Researcher: This site on a DUF4303 domain-containing protein from Janthinobacterium combines an exposed strand edge, hydrophobic patches and charges of both signs. How does a 63-residue minibinder satisfy them all?

The target: MSTAAEFFHAILRAAIDEIKSRNISVYTFAFCHDHAARAVSVCVDTKASSQHSVQESNAVSLEYFMEALADGDLKEASQWPANGGRSLTLADFALLHIARQEIGDVRVNKQFHLQMLRAVMAFQDEIATLSQEPAELLLTCSGVDEEVEYVWSLPQVVQQ

The starting binder: RRERLLERRRRQRARQLRPAGNRIVVVVSAASSAEEAMEKMDTALDFAEETGIEVEVVLITAA

The two are predicted to dock like this:
């Protein structure tokens, strides 16, 4: 039986190779665990895809915000603020379920998710080569909620 | 349609923080049990100890 680390490294290797073959610039990289399917995969988003998702969501949010105002329901209106950042909703990412593998009988616990984080960190420099703008690249990992739950960026020099 | 958009918006609203410098952001749902939240924090703290990265926590509501 392979260790969790060997299992995760194989998935990340295959995902990086596939992403390279597609010649895209990664904006958000997600290492994902699907609890119900007992599978692990990679999802990546591009900047253009993220911008489209945010624009679409904000347009719909504005519609519901205005509807709530017309009804005089300020509490409901407060539920529809605009997103000024990027999309972090995995289902909206440009490429889903890259290099997906079923986990078999491996126990899913704290050590499982810690090993996922370790694996992404081990590949961090190579994942950075998938981005034309590494300063904006987000590295993410899913957790118990099956969404992006751990988010970090590449180390940056602090300017005065 | 509205319900799906509310769920999407809750996730995006809470995730507008951009990690600064050498930090890992841990997203914790207010609807999570204390045990689930503590397990995420223990995971992040172990990771931070071995890598030198600092931990920042963002709470999201399940409204």
């Amino acid at each position: 039986m392979s260790t969790a680390a060997e299992f995760f490294h194989a998935i990340l290797r295959a995902a990086i190779d596939e992403i390279k073959s597609r010649n895209i610039s990664v904006y958000t990289f997600a290492f994902c665990h699907d609890h119900a399917a007992r599978a692990v995969s990679v999802c990546v988003d591009t900047k253009a895809s993220s911008q489209h998702s945010v624009q679409e969501s904000n347009a719909v949010s504005l519609e519901y915000f205005m509807e709530a105002l017309a009804d005089g329901d300020l509490k409901e209106a407060s539920q529809w603020p605009a997103n000024g950042g990027r999309s972090l909703t995995l289902a909206d990412f440009a490429l889903l379920h890259i290099a997906r593998q079923e986990i078999g009988d491996v126990r899913v616990n704290k050590q499982f998710h810690l090993q996922m984080l370790r694996a992404v960190m081990a590949f961090q420099d190579e994942i950075a080569t998938l981005s034309q703008e590494p300063a904006e690249l987000l590295l993410t990992c899913s957790g118990v909620d099956e969404e992006v739950e751990y988010v970090w960026s590449l180390p940056q020099v602090v300017q005065q | 349609r509205r319900e799906r958009l509310l769920e999407r918006r809750r996730r995006q609203r809470a995730r507008q923080l951009r990690p600064a410098g050498n930090r890992i952001v841990v997203v914790v749902s207010a609807a999570s049990s204390a045990e689930e939240a503590m397990e995420k924090m223990d995971t992040a703290l172990d990771f931070a100890e071995e890598t030198g990265i600092e931990v920042e926590v963002v709470l999201i509501t399940a409204a």

Modeller: It lays its first strand along that edge and two helices on the nearby surface. The structures and binding effects are all computed, so they may be mistaken.

Researcher: The first round changes binder Arg1 to Ala at the N-terminus and Glu50 to Ile in helix 2. What happens?

Modeller: The modelled interface deteriorates sharply. Position 1 has no steady contact either way. Ile50 still touches target Arg118 but cannot form glutamate's salt bridge, a plausible cost, though the swaps are not tested separately.

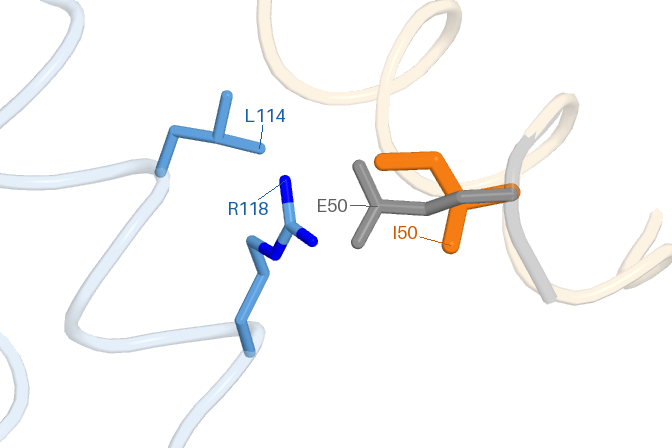
Glu50 to Ile near target Leu114 and Arg118, with the old side chain gray, the new one orange and target residues blue. Here and below, any dashes link polar atoms that lie close in one sampled model; only those that persist from model to model count as bonds in the text.

Researcher: What about Glu39 to Tyr, also in helix 2?

Modeller: The modelled interface deteriorates. Glu39 hydrogen-bonds to the backbone of target Lys110. Tyrosine keeps that bond and adds bonds and packing at target Asn109 and His113, so the contacts leave the decline unexplained.

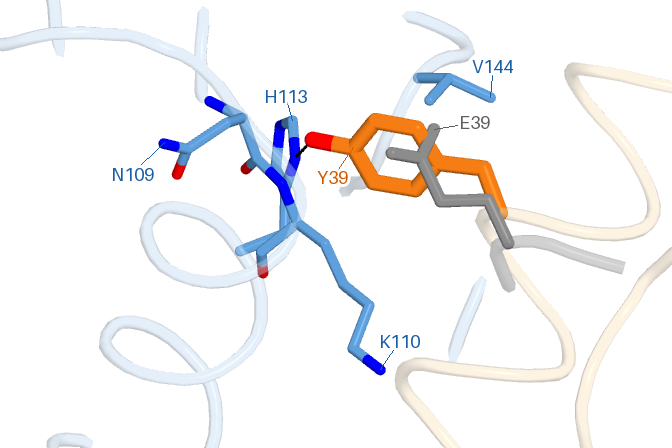
Glu39 to Tyr with target Asn109, Lys110, His113 and Val144.

Researcher: And Arg11 to His, in helix 1?

Modeller: The modelled interface holds about level. Arginine lies against target Glu147, whereas histidine packs on target Trp80 and hydrogen-bonds to Ser57, Ser61 and the Pro81 backbone. Different contacts bring no net gain.

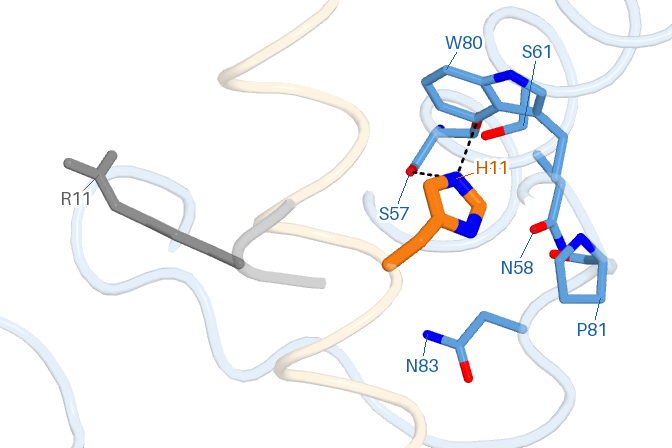
Arg11 to His near target Ser61, Trp80 and Pro81, with the old binder laid onto the new pose.

Researcher: Suppose Arg11 goes to Lys and Glu50 to Phe.

Modeller: The modelled interface deteriorates badly, with no reliable placement for the binder. Lysine keeps the positive charge, while phenylalanine cannot pair with target Arg118. Losing Glu50's charge is again a suspect, but either swap could contribute.

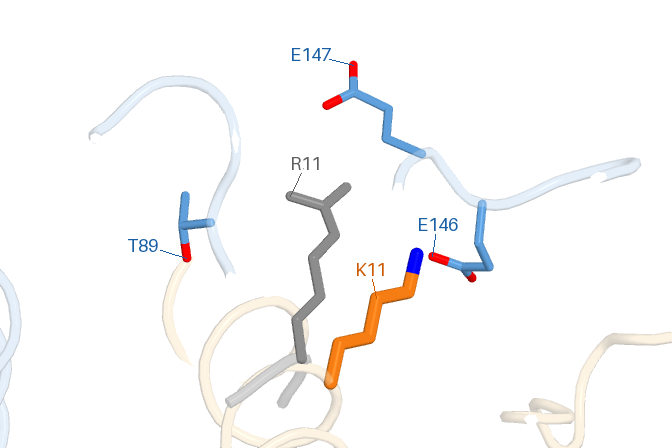
Arg11 to Lys with target Thr89, Glu146 and Glu147.

Researcher: How does Val27 to Tyr fare in strand 1?

Modeller: It makes the modelled interface deteriorate. The backbone bond to target Glu149 survives, and the ring reaches target Leu88 and Val151. However, the binder shifts, and its Pro19 leaves target Leu138, Val151 and Trp152. The extra bulk may displace useful packing.

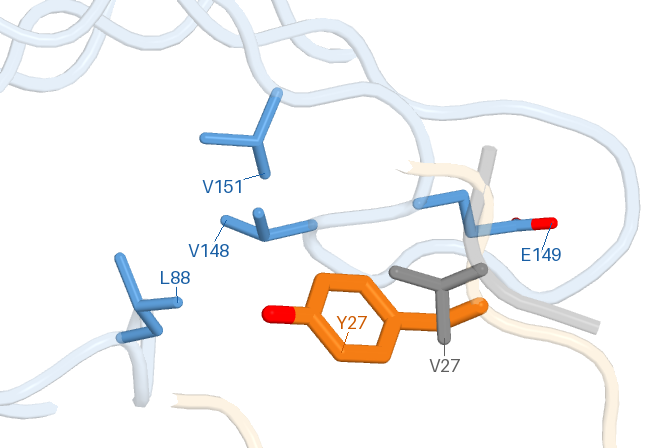
Val27 to Tyr with target Leu88, Val148, Glu149 and Val151.

Researcher: What of Thr43 to Phe with Ala44 to Asn, in helix 2?

Modeller: A large deterioration of the modelled interface follows, and the binder's position becomes uncertain. In the parent sequence both small residues meet target Tyr150, and Thr43 also touches target His113 and Leu114. There may be too little room for one or both replacements.

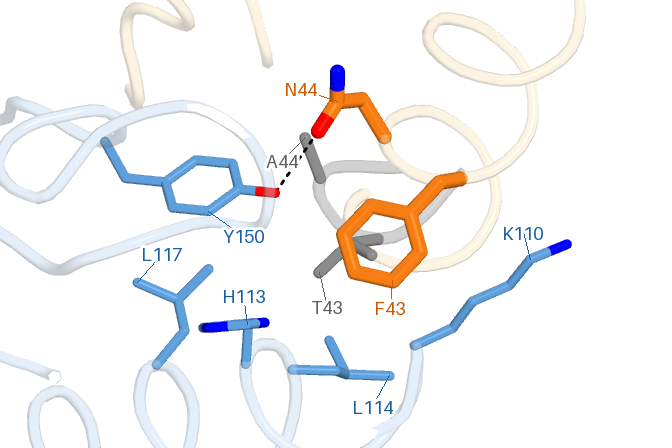
Thr43 to Phe and Ala44 to Asn near target His113, Leu114 and Tyr150.

Researcher: Next is Arg9 to Gln in helix 1, with Val25 to Ile in strand 1.

Modeller: The modelled interface improves, and both swaps enter the parent sequence. Gln9 gives up arginine's packing on target Trp80, while Ile25 keeps valine's backbone bond to target Val151. Binder Arg11 gains a hydrogen bond to target Asn58. Isoleucine, like valine, is beta-branched and suits a strand, but neither swap can be credited alone.

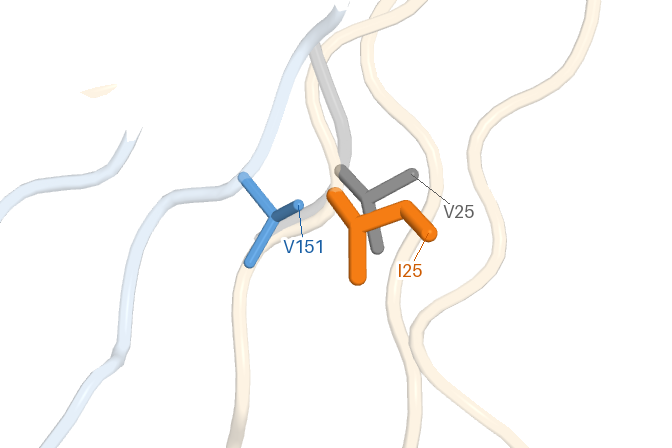
Val25 to Ile beside target Val151.

Researcher: From there, what do Arg11 to Leu and, in helix 2, Phe47 to Tyr do?

Modeller: The modelled interface deteriorates severely, leaving no trustworthy binding arrangement. Arg11 in this parent hydrogen-bonds to target Asn58, Ser61 and the Pro81 backbone, which a leucine side chain cannot do. Phe47 sits against target Leu114, Leu117 and Met121, where a hydroxyl might be costly to bury. Either could be responsible.

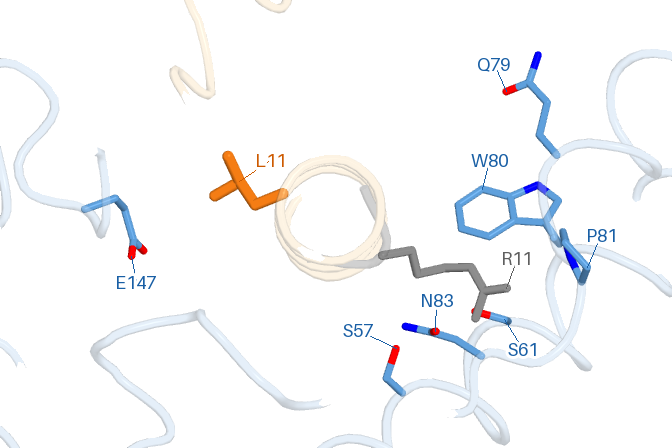
Arg11 to Leu near target Ser61, Trp80 and Pro81, with the variant laid onto the earlier pose.

Researcher: And Glu39 to Leu?

Modeller: The modelled interface is essentially unchanged, so the parent sequence stays. Glutamate packs only on target Lys110, and leucine extends that to Asn109, His113 and Val144 without evident benefit.

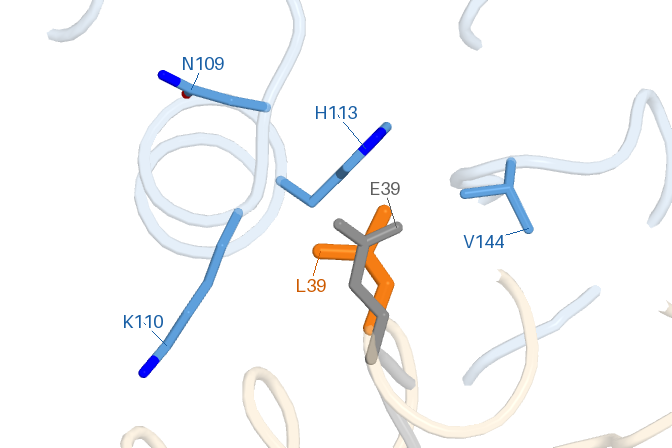
Glu39 to Leu with target Asn109, Lys110, His113 and Val144.

Researcher: What happens with Arg8 to Gln, in helix 1?

Modeller: The modelled interface deteriorates greatly. Arg8 forms a salt bridge with target Glu76 and packs on Trp80, whereas glutamine only grazes target Thr89. The binder moves, and its Arg4 loses target Tyr64, Glu67 and Glu76. That wider rearrangement may be the cost.

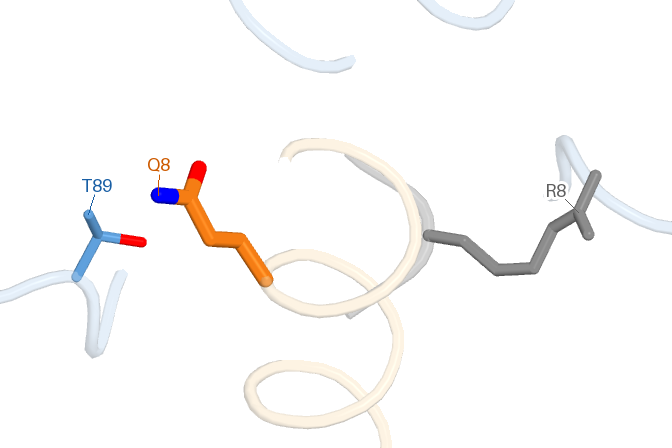
Arg8 to Gln near target Thr89, with the old binder laid onto the new pose.

Researcher: And Arg8 to Asn?

Modeller: Here the modelled interface improves, and Asn8 joins the parent sequence. It also gives up the salt bridge to target Glu76, so that bridge is dispensable, but it stays against Trp80. Binder Arg13 gains a salt bridge with target Glu147, and binder Ala14 meets target Gly85. The shorter amide may let the helix settle better.

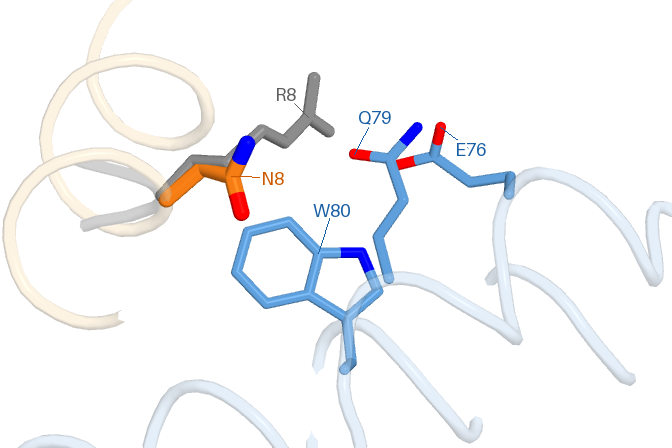
Arg8 to Asn with target Glu76, Gln79 and Trp80.

Researcher: How does Glu39 to Leu behave in this parent?

Modeller: This time the modelled interface deteriorates. Leucine packs on target Lys110 and Val144, which glutamate only brushes, but binder Arg11 loses a backbone bond to target Asn83, and Ala14 leaves target Gly85. A swap's effect can apparently depend on the surrounding sequence.

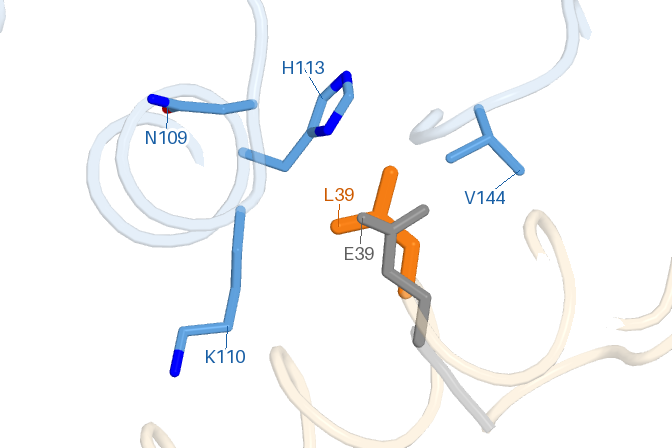
Glu39 to Leu near target Lys110 and Val144.

Researcher: In strand 1, what about Arg23 to Glu with Ile24 to Val?

Modeller: The pair makes the modelled interface deteriorate steeply. Position 23 hardly reaches the target either way. Ile24 packs on target Tyr150 and Trp152, while valine only skims Val151 and Trp152. The binder shifts and its Arg4 loses its salt bridges. This round cannot separate the charge reversal from the lost packing.

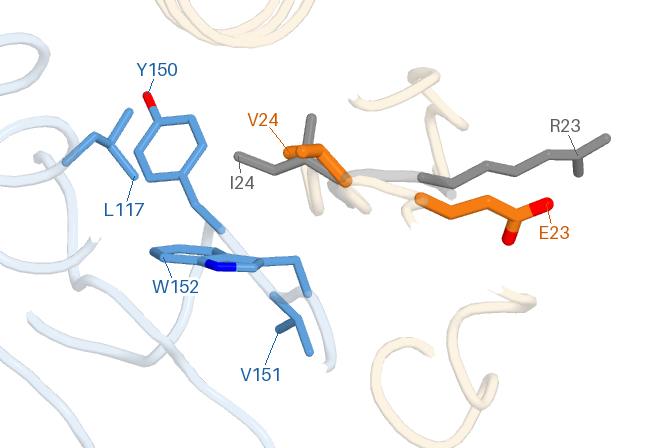
Ile24 to Val and Arg23 to Glu near target Tyr150, Val151 and Trp152.

Researcher: And Lys40 to Ile, in helix 2?

Modeller: The modelled interface suffers a large deterioration. Isoleucine keeps the packing on target Val144 and Glu149 and adds Tyr150, but loses lysine's salt bridges to Asp145 and Glu149. Those target acids probably need a positive partner.

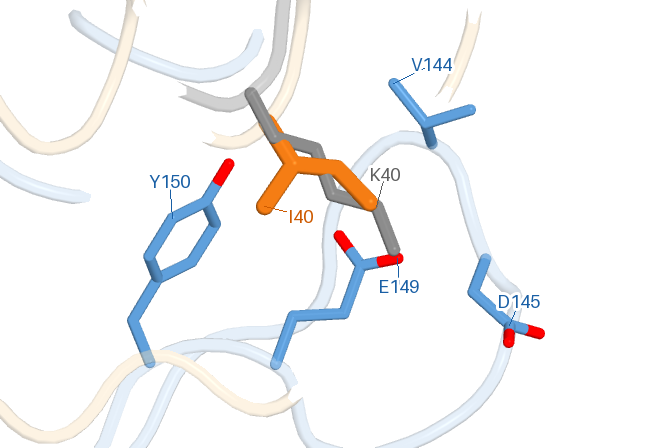
Lys40 to Ile with target Val144, Asp145, Glu149 and Tyr150.

Researcher: What does Ile24 to Val do alone?

Modeller: Even alone, it makes the modelled interface deteriorate sharply. Valine, one carbon smaller, keeps target Trp152 but loses Tyr150. Isoleucine's reach across both rings seems to matter, and the earlier decline needs no charge reversal to explain it.

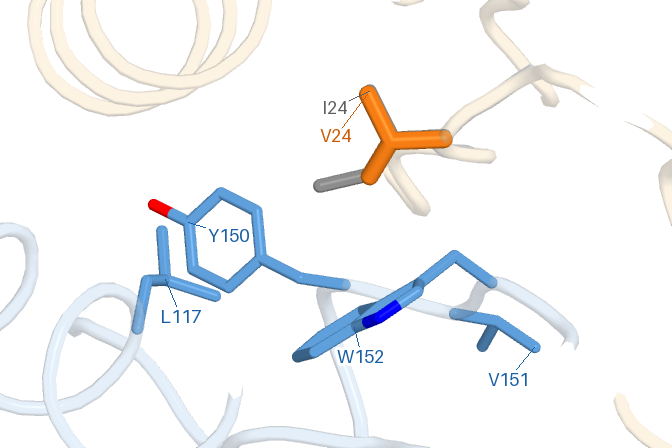
Ile24 to Val with target Leu117, Tyr150, Val151 and Trp152.

Researcher: How about Leu5 to Phe in helix 1, with Lys40 to Leu?

Modeller: The modelled interface deteriorates heavily. Neither residue at position 5 holds a steady contact. Leu40 adds packing on target Gly143 and Tyr150, plus a backbone bond to the latter, yet forfeits the salt bridges. That echoes Ile40, although Phe5 may contribute.

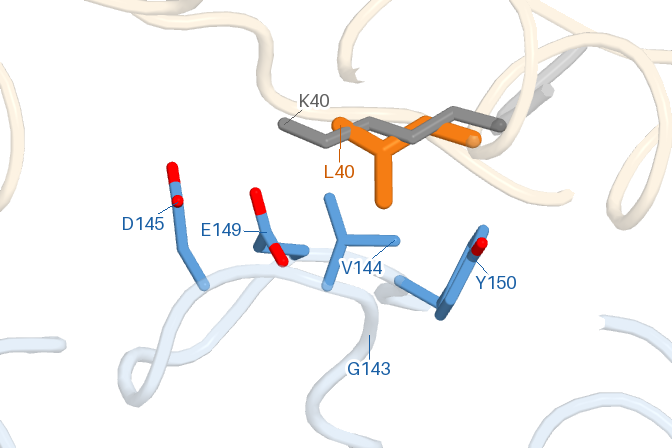
Lys40 to Leu near target Val144, Asp145, Glu149 and Tyr150.

Researcher: And Ala63 to Pro, at the C-terminus?

Modeller: The modelled interface stays much the same. Neither residue makes steady contact with the target, and the parent sequence keeps alanine.

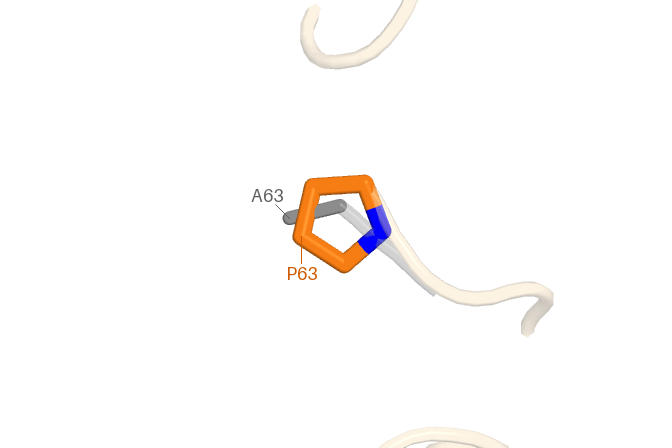
Ala63 to Pro, with no target residue close enough to draw.

Researcher: What follows from Ile25 to Trp?

Modeller: The modelled interface deteriorates by a wide margin. The backbone bond to target Val151 remains, but the binder shifts, its Arg4 losing target Glu76 and Trp80 and its Glu7 losing target Ser57. The large ring may disturb how helix 1 sits against the binder's own strand.

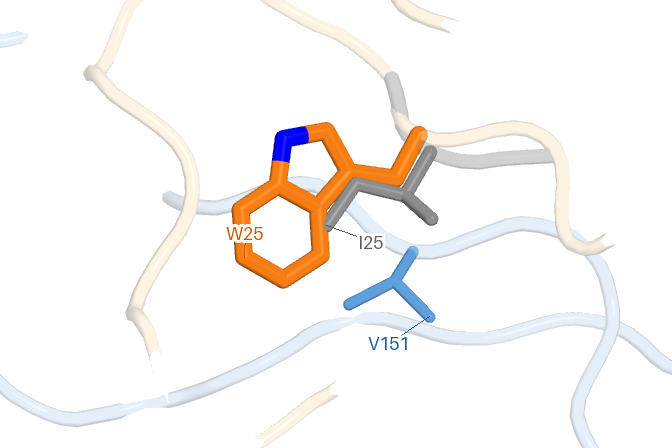
Ile25 to Trp beside target Val151.

Researcher: And Ile53 to Arg, in the loop after helix 2?

Modeller: The modelled interface deteriorates. Arginine keeps the packing on target Trp152 and adds a hydrogen bond to the Ser153 backbone, but binder Arg13, Ala14 and Leu17 lose contacts. A charge may suit this hydrophobic corner poorly.

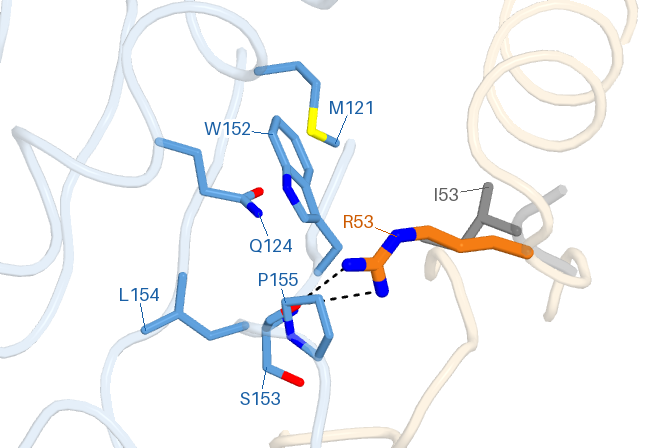
Ile53 to Arg near target Met121, Trp152 and Ser153.

Researcher: Which design comes out best overall?

Modeller: The one carrying Arg8 to Asn, Arg9 to Gln and Val25 to Ile. Its modelled interface is confidently placed and improves greatly on the start.

Its sequence: RRERLLENQRRQRARQLRPAGNRIIVVVSAASSAEEAMEKMDTALDFAEETGIEVEVVLITAA

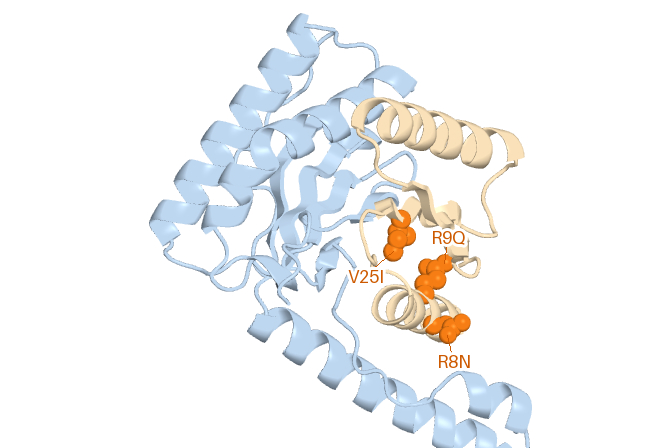
The final complex, with the target pale blue, the binder pale orange and side chains that differ from the start as orange spheres.

Researcher: So what does this target want from a binder?

Modeller: The predictions favor a strand whose backbone pairs with target Val151 and Glu149 through compact, beta-branched residues at binder positions 25 and 27. Binder Ile24 spans target Tyr150 and Trp152, with Pro19 and Ile53 also against Trp152.

On helix 2, they favor binder Lys40 facing target Asp145 and Glu149. They also support keeping binder Glu50 against target Arg118, Phe47 on the hydrophobic patch, and small residues at 43 and 44, though that evidence comes from paired swaps.

On helix 1, the favored design sets a short amide at position 8 against target Trp80 and a hydrogen-bonding residue at 11 near target Ser61. Binder Arg4 pairs with target Glu67 and Glu76, and binder Arg13 with target Glu147.

The predictions disfavor aromatic bulk at binder positions 25 and 27, shortening Ile24, glutamine at 8, arginine at 53 and trading Lys40's charge for hydrophobic packing. At position 39, extra contacts bring no predicted gain.